# An antibody Fv against a Pseudovibrio monooxygenase family protein

A methionine on a helix, surrounded by light-chain side chains, is the landmark of this site on a Pseudovibrio antibiotic biosynthesis monooxygenase family protein. Glutamates and small hydrophobic patches lie nearby. Every structure and binding change here is a computer prediction, not an observation.

Target: MTKQALEVVEFKLKEGANRDAFMAAAHKTEAFVRGLDGFVNRTLSCSADNTWLDVVEWRDMAAAKEAGKKFMASEHVVEFCSFIDMDSTRMQHLSTHMKM

Starting Fv: VH: QVQLQQSDAELVKPGASVKISCKASGYTSDVNIFHWAKQKPEQGLEWIGYINEEEGLTKYNEKFKGKATLTADKSSSTAYMQLNSLTSEDSAVYFCKRKLLAHWGQGTTLTVSS VL: DIQMTQSPASLSVSVGETVTITCRASENVYEALAWYQQKQGKSPQLLVYAADLLADGVPSRFSGSGSGTQYSLKINSLQSEDFGSYYCQHYYFGRFTFGGGTRLEIK

Predicted complex (target, then binder):
């Protein structure tokens, strides 16, 4: 039984970054991410204190890791990441144990 | 077809400043990053920085902070790199690059000579 | 910043030999690593990206491998047109660094 995987990235935007422009860059990644093998779901959220959380569900851990490799090679990722304070970034890969 | 055209070679005196341009044409507008790199004769490549032309957001290699200033004009799809307080160590070929994995400009040779 | 150490700095070999060039990162770059070939007087040309994926039009005698902090470019059955300089580059999360380069000379 292969457990689904979550890729969870927490970050803040660069000081002075335009939030609408960041969301436009994020939307440019949608078709690319949706087309990656093993993609299940993605949720991009922001807290009241301007902390962002990007959660992507993958079929399994192998799919998550292979997708990350292709994501990092995508031109859309460079633009998306240009808005992000990379020192604030925290990333985890998690195995899903329960999903309702 | 993406094309990157850089400005012509420059011969300048020490202490001067120069502004190198890189004009992009023939591409979709879904990628808005210009990268810059330096290569001295018989030496390796050094990444200088990038600029997101849409918002003017930049990131610099620490070595080039204060030396290089990156700007862009979205309406003309042109990126610029200004190099200040030139010395002979700045003599090099400078490349722009539009895509992470492809499409280098032809290079701009800068010669700093007294 | 992530430092890239490339070796060897130069190498003299004969046509038909197999060459391996290595690149070490100071921290994990998660296979966000590219290899370029540069002929004298020309712009660099992409050979490999994502550590092991060949760019379009690149001959199959080129291959990349590695993970974590250790990466390699291998050239099987070296051809005369393969001489020139080779560079690794990481592109992990908006950080970009080239290796010092390897000059490949044909005996």
């Amino acid at each position: 039984m292969t457990k689904q995987a979550l890729e969870v990235v927490e970050f803040k935007l660069k000081e002075g970054a335009n939030r609408d422009a960041f969301m436009a860059a994020a939307h440019k990644t949608e078709a690319f991410v949706r087309g990656l093998d093993g993609f299940v779901n993605r949720t991009l959220s922001c807290s009241a204190d301007n902390t962002w959380l990007d959660v992507v569900e993958w079929r399994d851990m192998a799919a998550a890791k292979e997708a990350g490799k292709k994501f990092m090679a995508s031109e859309h990722v460079v633009e998306f990441c240009s808005f992000i304070d990379m020192d604030s970034t925290r990333m985890q890969h998690l195995s899903t144990h329960m999903k309702m | 077809q993406v094309q990157l055209q850089q400005s012509d070679a420059e011969l300048v005196k020490p202490g001067a400043s120069v502004k190198i341009s890189c004009k992009a044409s023939g591409y979709t507008s879904d990628v808005n990053i210009f990268h810059w790199a330096k290569q001295k004769p018989e030496q390796g490549l050094e990444w200088i920085g990038y600029i997101n032309e849409e918002e003017g957001l930049t990131k610099y290699n620490e070595k080039f902070k204060g030396k290089a200033t990156l700007t862009a004009d979205k309406s003309s799809s042109t990126a610029y790199m200004q190099l200040n307080s030139l010395t002979s160590e700045d003599s090099a070929v400078y490349f722009c690059k539009r895509k992470l994995l492809a499409h280098w400009g032809q290079g701009t040779t800068l010669t700093v000579s007294s | 910043d992530i430092q890239m150490t490339q070796s060897p700095a130069s190498l003299s070999v004969s046509v038909g030999e197999t060459v391996t060039i290595t690149c070490r990162a100071s921290e994990n770059v998660y296979e966000a690593l590219a290899w370029y070939q540069q002929k004298q007087g020309k712009s660099p040309q992409l050979l490999v990206y994502a550590a092991d994926l060949l760019a379009d039009g690149v001959p199959s005698r080129f291959s990349g491998s590695g993970s974590g902090t250790q990466y390699s470019l291998k050239i099987n059955s070296l051809q005369s047109e393969d001489f020139g300089s080779y560079y690794c580059q990481h592109y992990y999360f908006g950080r970009f660094t080239f290796g010092g380069g390897t000059r490949l000379e044909i005996k």

Numbering is sequential along each chain. Binder residues are marked VH or VL, and unmarked ones are the target's. Each mutant is built on the incumbent, the best design so far, and compared with it.

## CDR-L3 and CDR-H1

The first mutant pairs VH Arg98His with VL Phe93Trp. The arginine has no steady contact, while the phenylalanine lies against Met72, Cys81 and Met86. The pair is predicted to neither help nor hurt binding appreciably, so the starting design stays. VL Trp93 also reaches Val9, Phe71, Phe80 and Ile84, suggesting a roomy hydrophobic pocket, though the contacts don't explain the lack of gain.

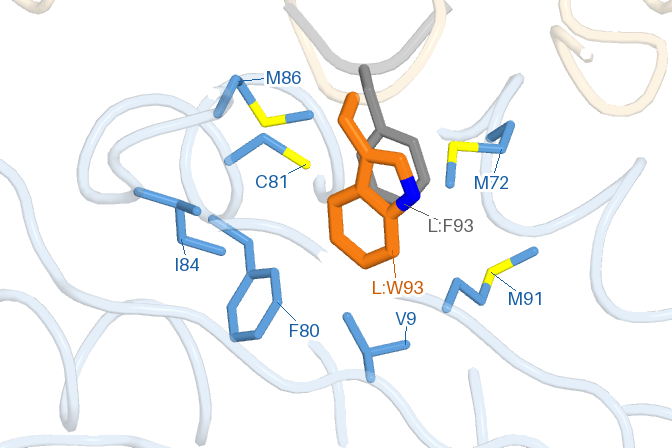
VL Phe93Trp (old side chain gray, new orange) among target residues (blue) including Met72, Cys81 and Met86. Throughout, dashed lines are the polar contacts of just the one model drawn; a bond that most other predictions lack is treated as absent in the text.

Next come VH Asn32Val and VH Ile33Leu. The asparagine hydrogen-bonds to Glu79, and the isoleucine touches Val78 and Glu79. The modelled hold is firmer, making this the incumbent. VH Val32 still touches Glu79, VH Leu33 meets Val78 and Ser82, and VH Tyr50 gains a hydrogen bond to Lys14. The pair may fit the helix more snugly.

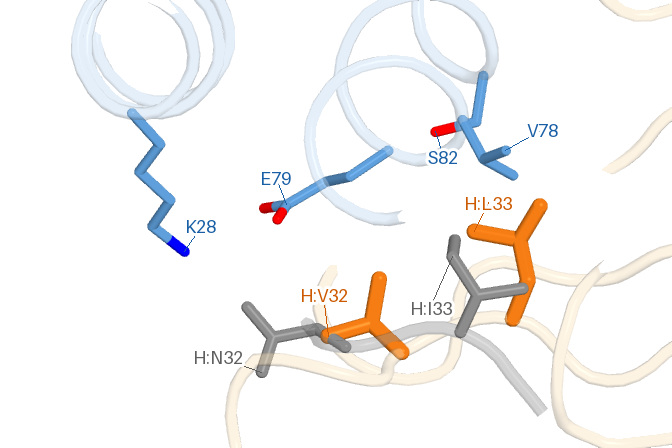
VH Asn32Val and Ile33Leu near Val78, Glu79 and Ser82.

VH Asp30Asn alters a residue touching His76, and VL Phe93Asn removes a ring now contacting Val9, Met72, Cys81, Met86 and Thr89. These swaps are expected to leave a weaker binder. The pose shifts, VH Asn30 leaves His76, and VL Asn93 keeps only Met86. A small amide probably fills the hydrophobic pocket poorly, though either swap could contribute.

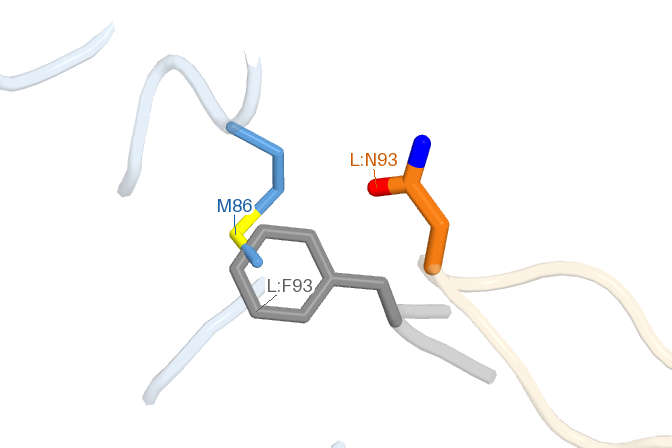
VL Phe93Asn beside Met86, with the old binder laid onto the new pose.

## VH along the stretch from Glu75 to Ser82

VH Leu33Gly removes the side chain against Val78 and Ser82, while VH Asn52Asp changes a hydrogen-bond partner of Ser82. Together they hurt predicted binding. The pose shifts, the glycine has no steady contact, and VH Asp52 sits near Glu79. Lost packing and repulsion between carboxylates are both plausible causes.

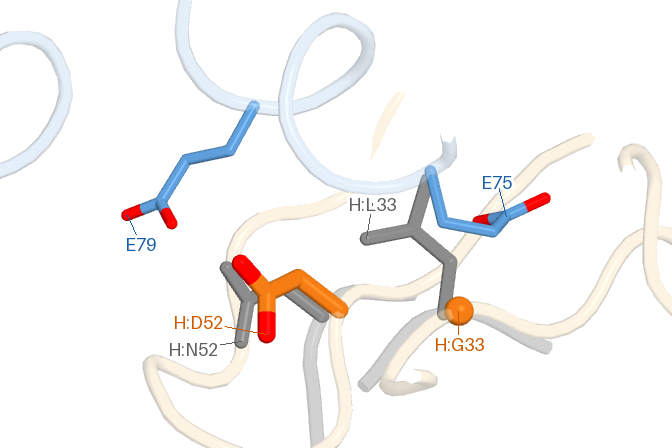
VH Leu33Gly and Asn52Asp near Glu75 and Glu79, with the old binder laid onto the new pose.

VH Tyr50Val comes with VH Leu100Pro. The tyrosine bonds to Lys14 and touches Ser82; the leucine contacts Ala73 and Val78, and its backbone hydrogen-bonds to Glu75. The computed hold is looser. VH Val50 only grazes Val78, and VH Pro100 rests against Ser74 and Glu75. Valine has no hydroxyl and proline no backbone NH, so the lost hydrogen bonds likely matter.

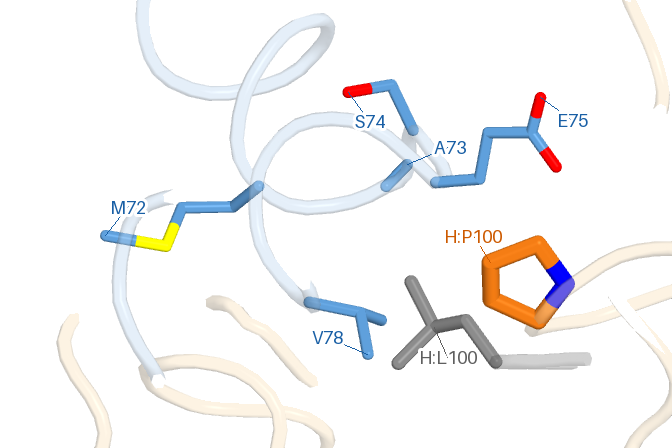
VH Leu100Pro near Ala73, Ser74, Glu75 and Val78.

VH Asp30Leu, on its own, replaces the aspartate beside His76. It leaves a weaker predicted binder. The leucine still touches His76, but VH Leu33 and VH Tyr50 lose Ser82. A carboxylate may suit the histidine better and help seat the loop.

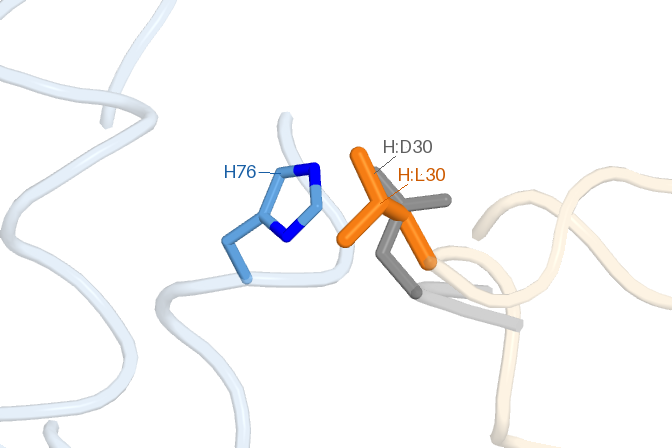
VH Asp30Leu beside His76, with the old binder laid onto the new pose.

## Around Met72, and out to CDR-H2

One mutant combines VH Thr58Phe, VL Tyr91Phe and VL Gly94Ala. The threonine's backbone bonds to Lys14, the tyrosine covers Met72 and Ala73, and the glycine brushes Cys81 and Met86. The combination hurts modelled binding. VL Phe91 keeps the same partners and VL Ala94 meets Ser82, but VH Phe58 and VH Tyr50 both lose Lys14. That loss may contribute, though no swap can be singled out.

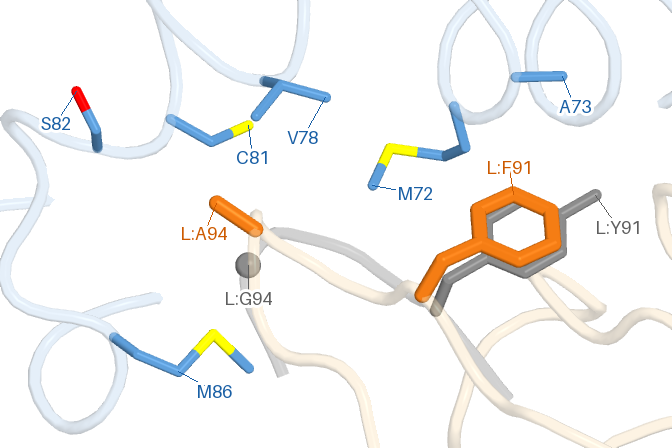
VL Tyr91Phe and Gly94Ala near Met72, Ala73, Ser82 and Met86.

VL Ala32Phe enlarges a residue touching Met72. The predicted hold is looser than the incumbent's. The ring adds Gly68 and Met91, but VL Tyr92 loses Met72, suggesting that bulk here crowds out a neighbour.

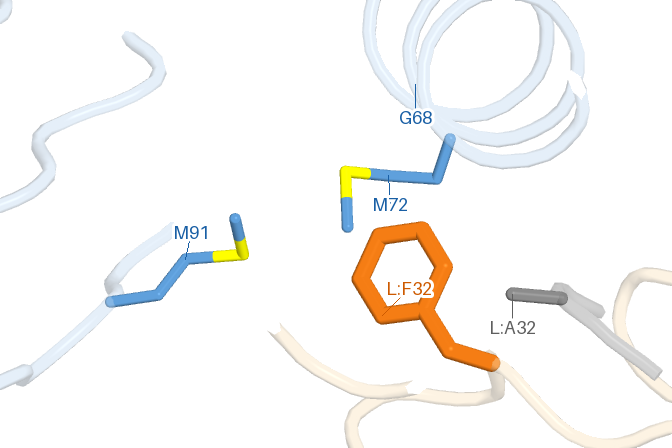
VL Ala32Phe with Gly68, Met72 and Met91.

VH Leu57Phe, VH Lys99Asn and VL Phe93His change, respectively, the contacts with Ala17 and Phe83, with Glu75, and with the pocket by Met86. They are expected to leave a far weaker binder. No reliable pose emerges, so contacts cannot explain the drop.

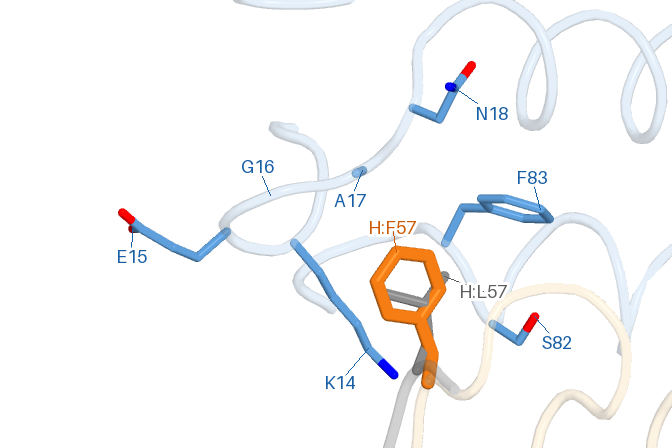
VH Leu57Phe with Lys14, Ala17, Ser82 and Phe83.

## CDR-H3, CDR-H1 and the surface by Ala73

VH Leu101Phe replaces a side chain that just grazes Ala73. It helps predicted binding, and the mutant becomes the incumbent. The ring settles against Ala73, whose small methyl group presumably leaves room for a broad hydrophobic partner.

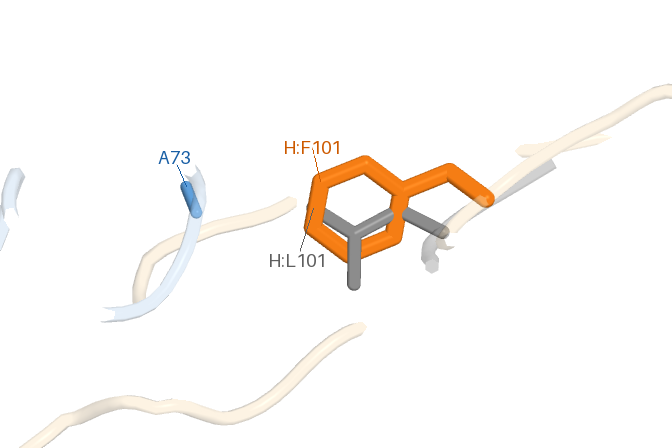
VH Leu101Phe beside Ala73.

VH Val32Asn restores the original residue where valine touches Glu79. The modelled hold is looser. The hydrogen bond to Glu79 returns, but perhaps does not repay the cost of stripping water from both polar groups. This lone swap shows that valine is favored over asparagine in this background.

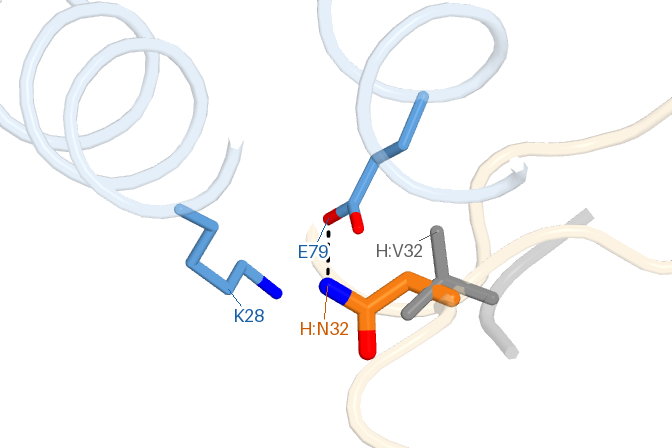
VH Val32Asn near Lys28 and Glu79.

VH Lys99Asn, VH Leu100Asn and VL Ala32Trp arrive together. The lysine touches Glu75, the leucine Ala73, Val78 and Glu75, and the alanine Met72. The result is a far weaker predicted binder. VH Asn99 moves to Val78, VH Asn100 keeps only a hydrogen bond to Glu75, and VH Phe101 leaves Ala73. VL Trp32 bonds to the Gly68 backbone and touches Phe71 and Met72, while VL Tyr92 again loses Met72. Crowding and lost hydrophobic cover may both count.

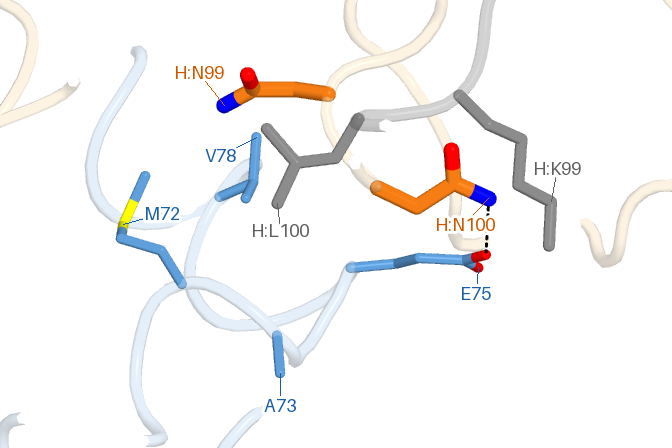
VH Lys99Asn and Leu100Asn near Ala73, Glu75 and Val78.

VL Ala50Lys changes a residue against Lys69, and VL Phe96Tyr one without steady contact. The pair badly hurts computed binding. VL Lys50 touches Ala73 instead, and VL Tyr96 skims Met72 and Val78. Positive charge near Lys69 is a plausible problem, but the added hydroxyl could also disturb the fit.

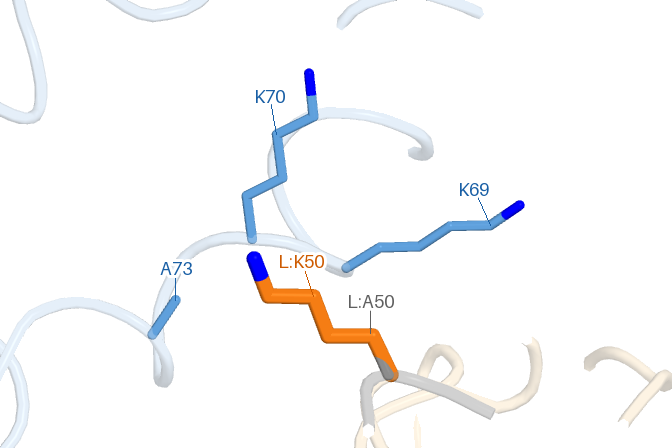
VL Ala50Lys near Lys69, Lys70 and Ala73.

## Glu75, Phe83 and Met86

VH Val31Asn, VH Glu55Tyr and VL Gly94Glu form the next mutant. The valine now has no steady contact, the glutamate touches Ala21 and Phe83, and the glycine brushes Cys81 and Met86. The predicted hold is firmer, and these swaps are carried forward. VH Asn31 hydrogen-bonds to Glu75, VH Tyr55 covers Ala21 and Phe83, VL Glu94 rests against Cys81 and Met86, and VH Lys59 gains a salt bridge to Asp87. A ring likely suits the Phe83 patch better than a carboxylate, though the credit cannot be divided.

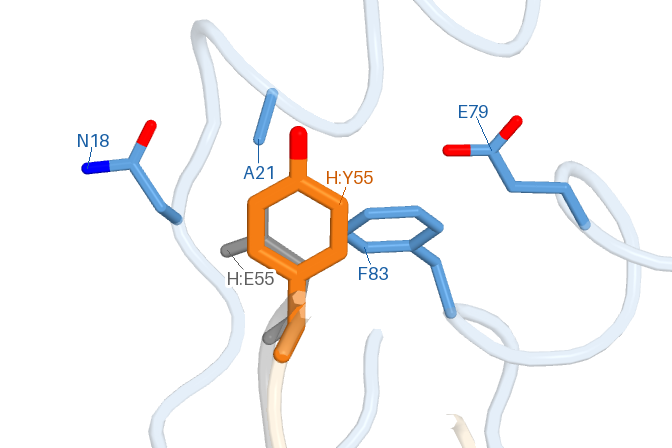
VH Glu55Tyr near Ala21 and Phe83.

VH Asn31Val, VH Leu33Ile and VL Glu94Met replace the residues meeting, respectively, Glu75, Val78, and Cys81 with Met86. They are expected to leave a far weaker binder. VH Val31 touches Glu75 without a hydrogen bond, VH Ile33 adds Glu79, and VL Met94 adds Met72 and Val78, while VL Tyr91 loses Ala73. The lost bond and crowding by the methionine may outweigh the new contacts.

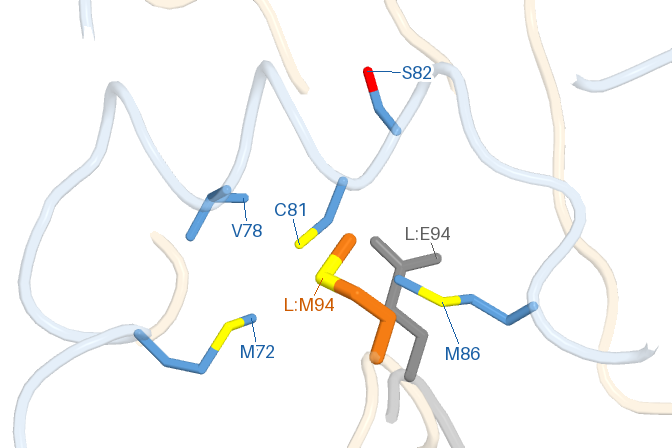
VL Glu94Met near Met72, Val78, Cys81 and Met86.

## The whole interface

The best design carries VH Val31Asn, Asn32Val, Ile33Leu, Glu55Tyr and Leu101Phe, plus VL Gly94Glu. It is predicted to bind far better than the start, with a confidently modelled interface.

Final Fv: VH: QVQLQQSDAELVKPGASVKISCKASGYTSDNVLFHWAKQKPEQGLEWIGYINEEYGLTKYNEKFKGKATLTADKSSSTAYMQLNSLTSEDSAVYFCKRKLFAHWGQGTTLTVSS VL: DIQMTQSPASLSVSVGETVTITCRASENVYEALAWYQQKQGKSPQLLVYAADLLADGVPSRFSGSGSGTQYSLKINSLQSEDFGSYYCQHYYFERFTFGGGTRLEIK

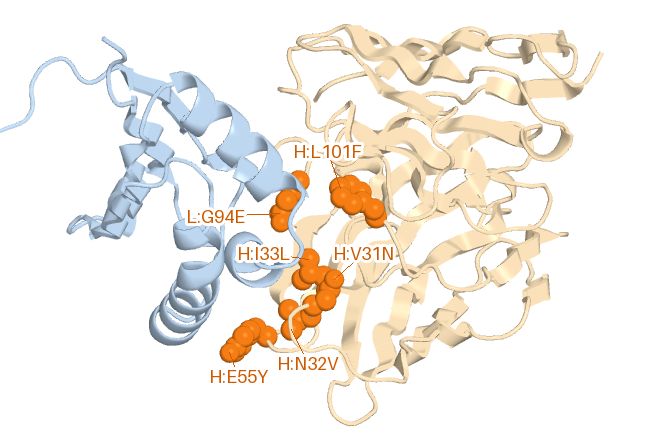
The final complex, with the target pale blue, the binder pale orange and the changed side chains as orange spheres.

The predictions favor hydrophobic cover for Met72, Ala73 and Met86: rings at VL 91 to 93 and VH 101, leucine at VH 100, and a small alanine at VL 32. They favor VH Val32 and Leu33 against Glu79 and Val78, with VH Tyr55 and Leu57 over Phe83.

The favored polar links join VH Asp30 to His76, VH Asn31 and the VH Leu100 backbone to Glu75, VH Tyr50 to Lys14, and VH Asn52 to Ser82. Salt bridges engage Lys69 and Asp87.

The clearest things to avoid are bulk at VL 32, leucine at VH 30 and asparagine at VH 32. Combined swaps also caution against acid near Glu79, lysine near Lys69, and proline or small polar residues at the hydrophobic contacts.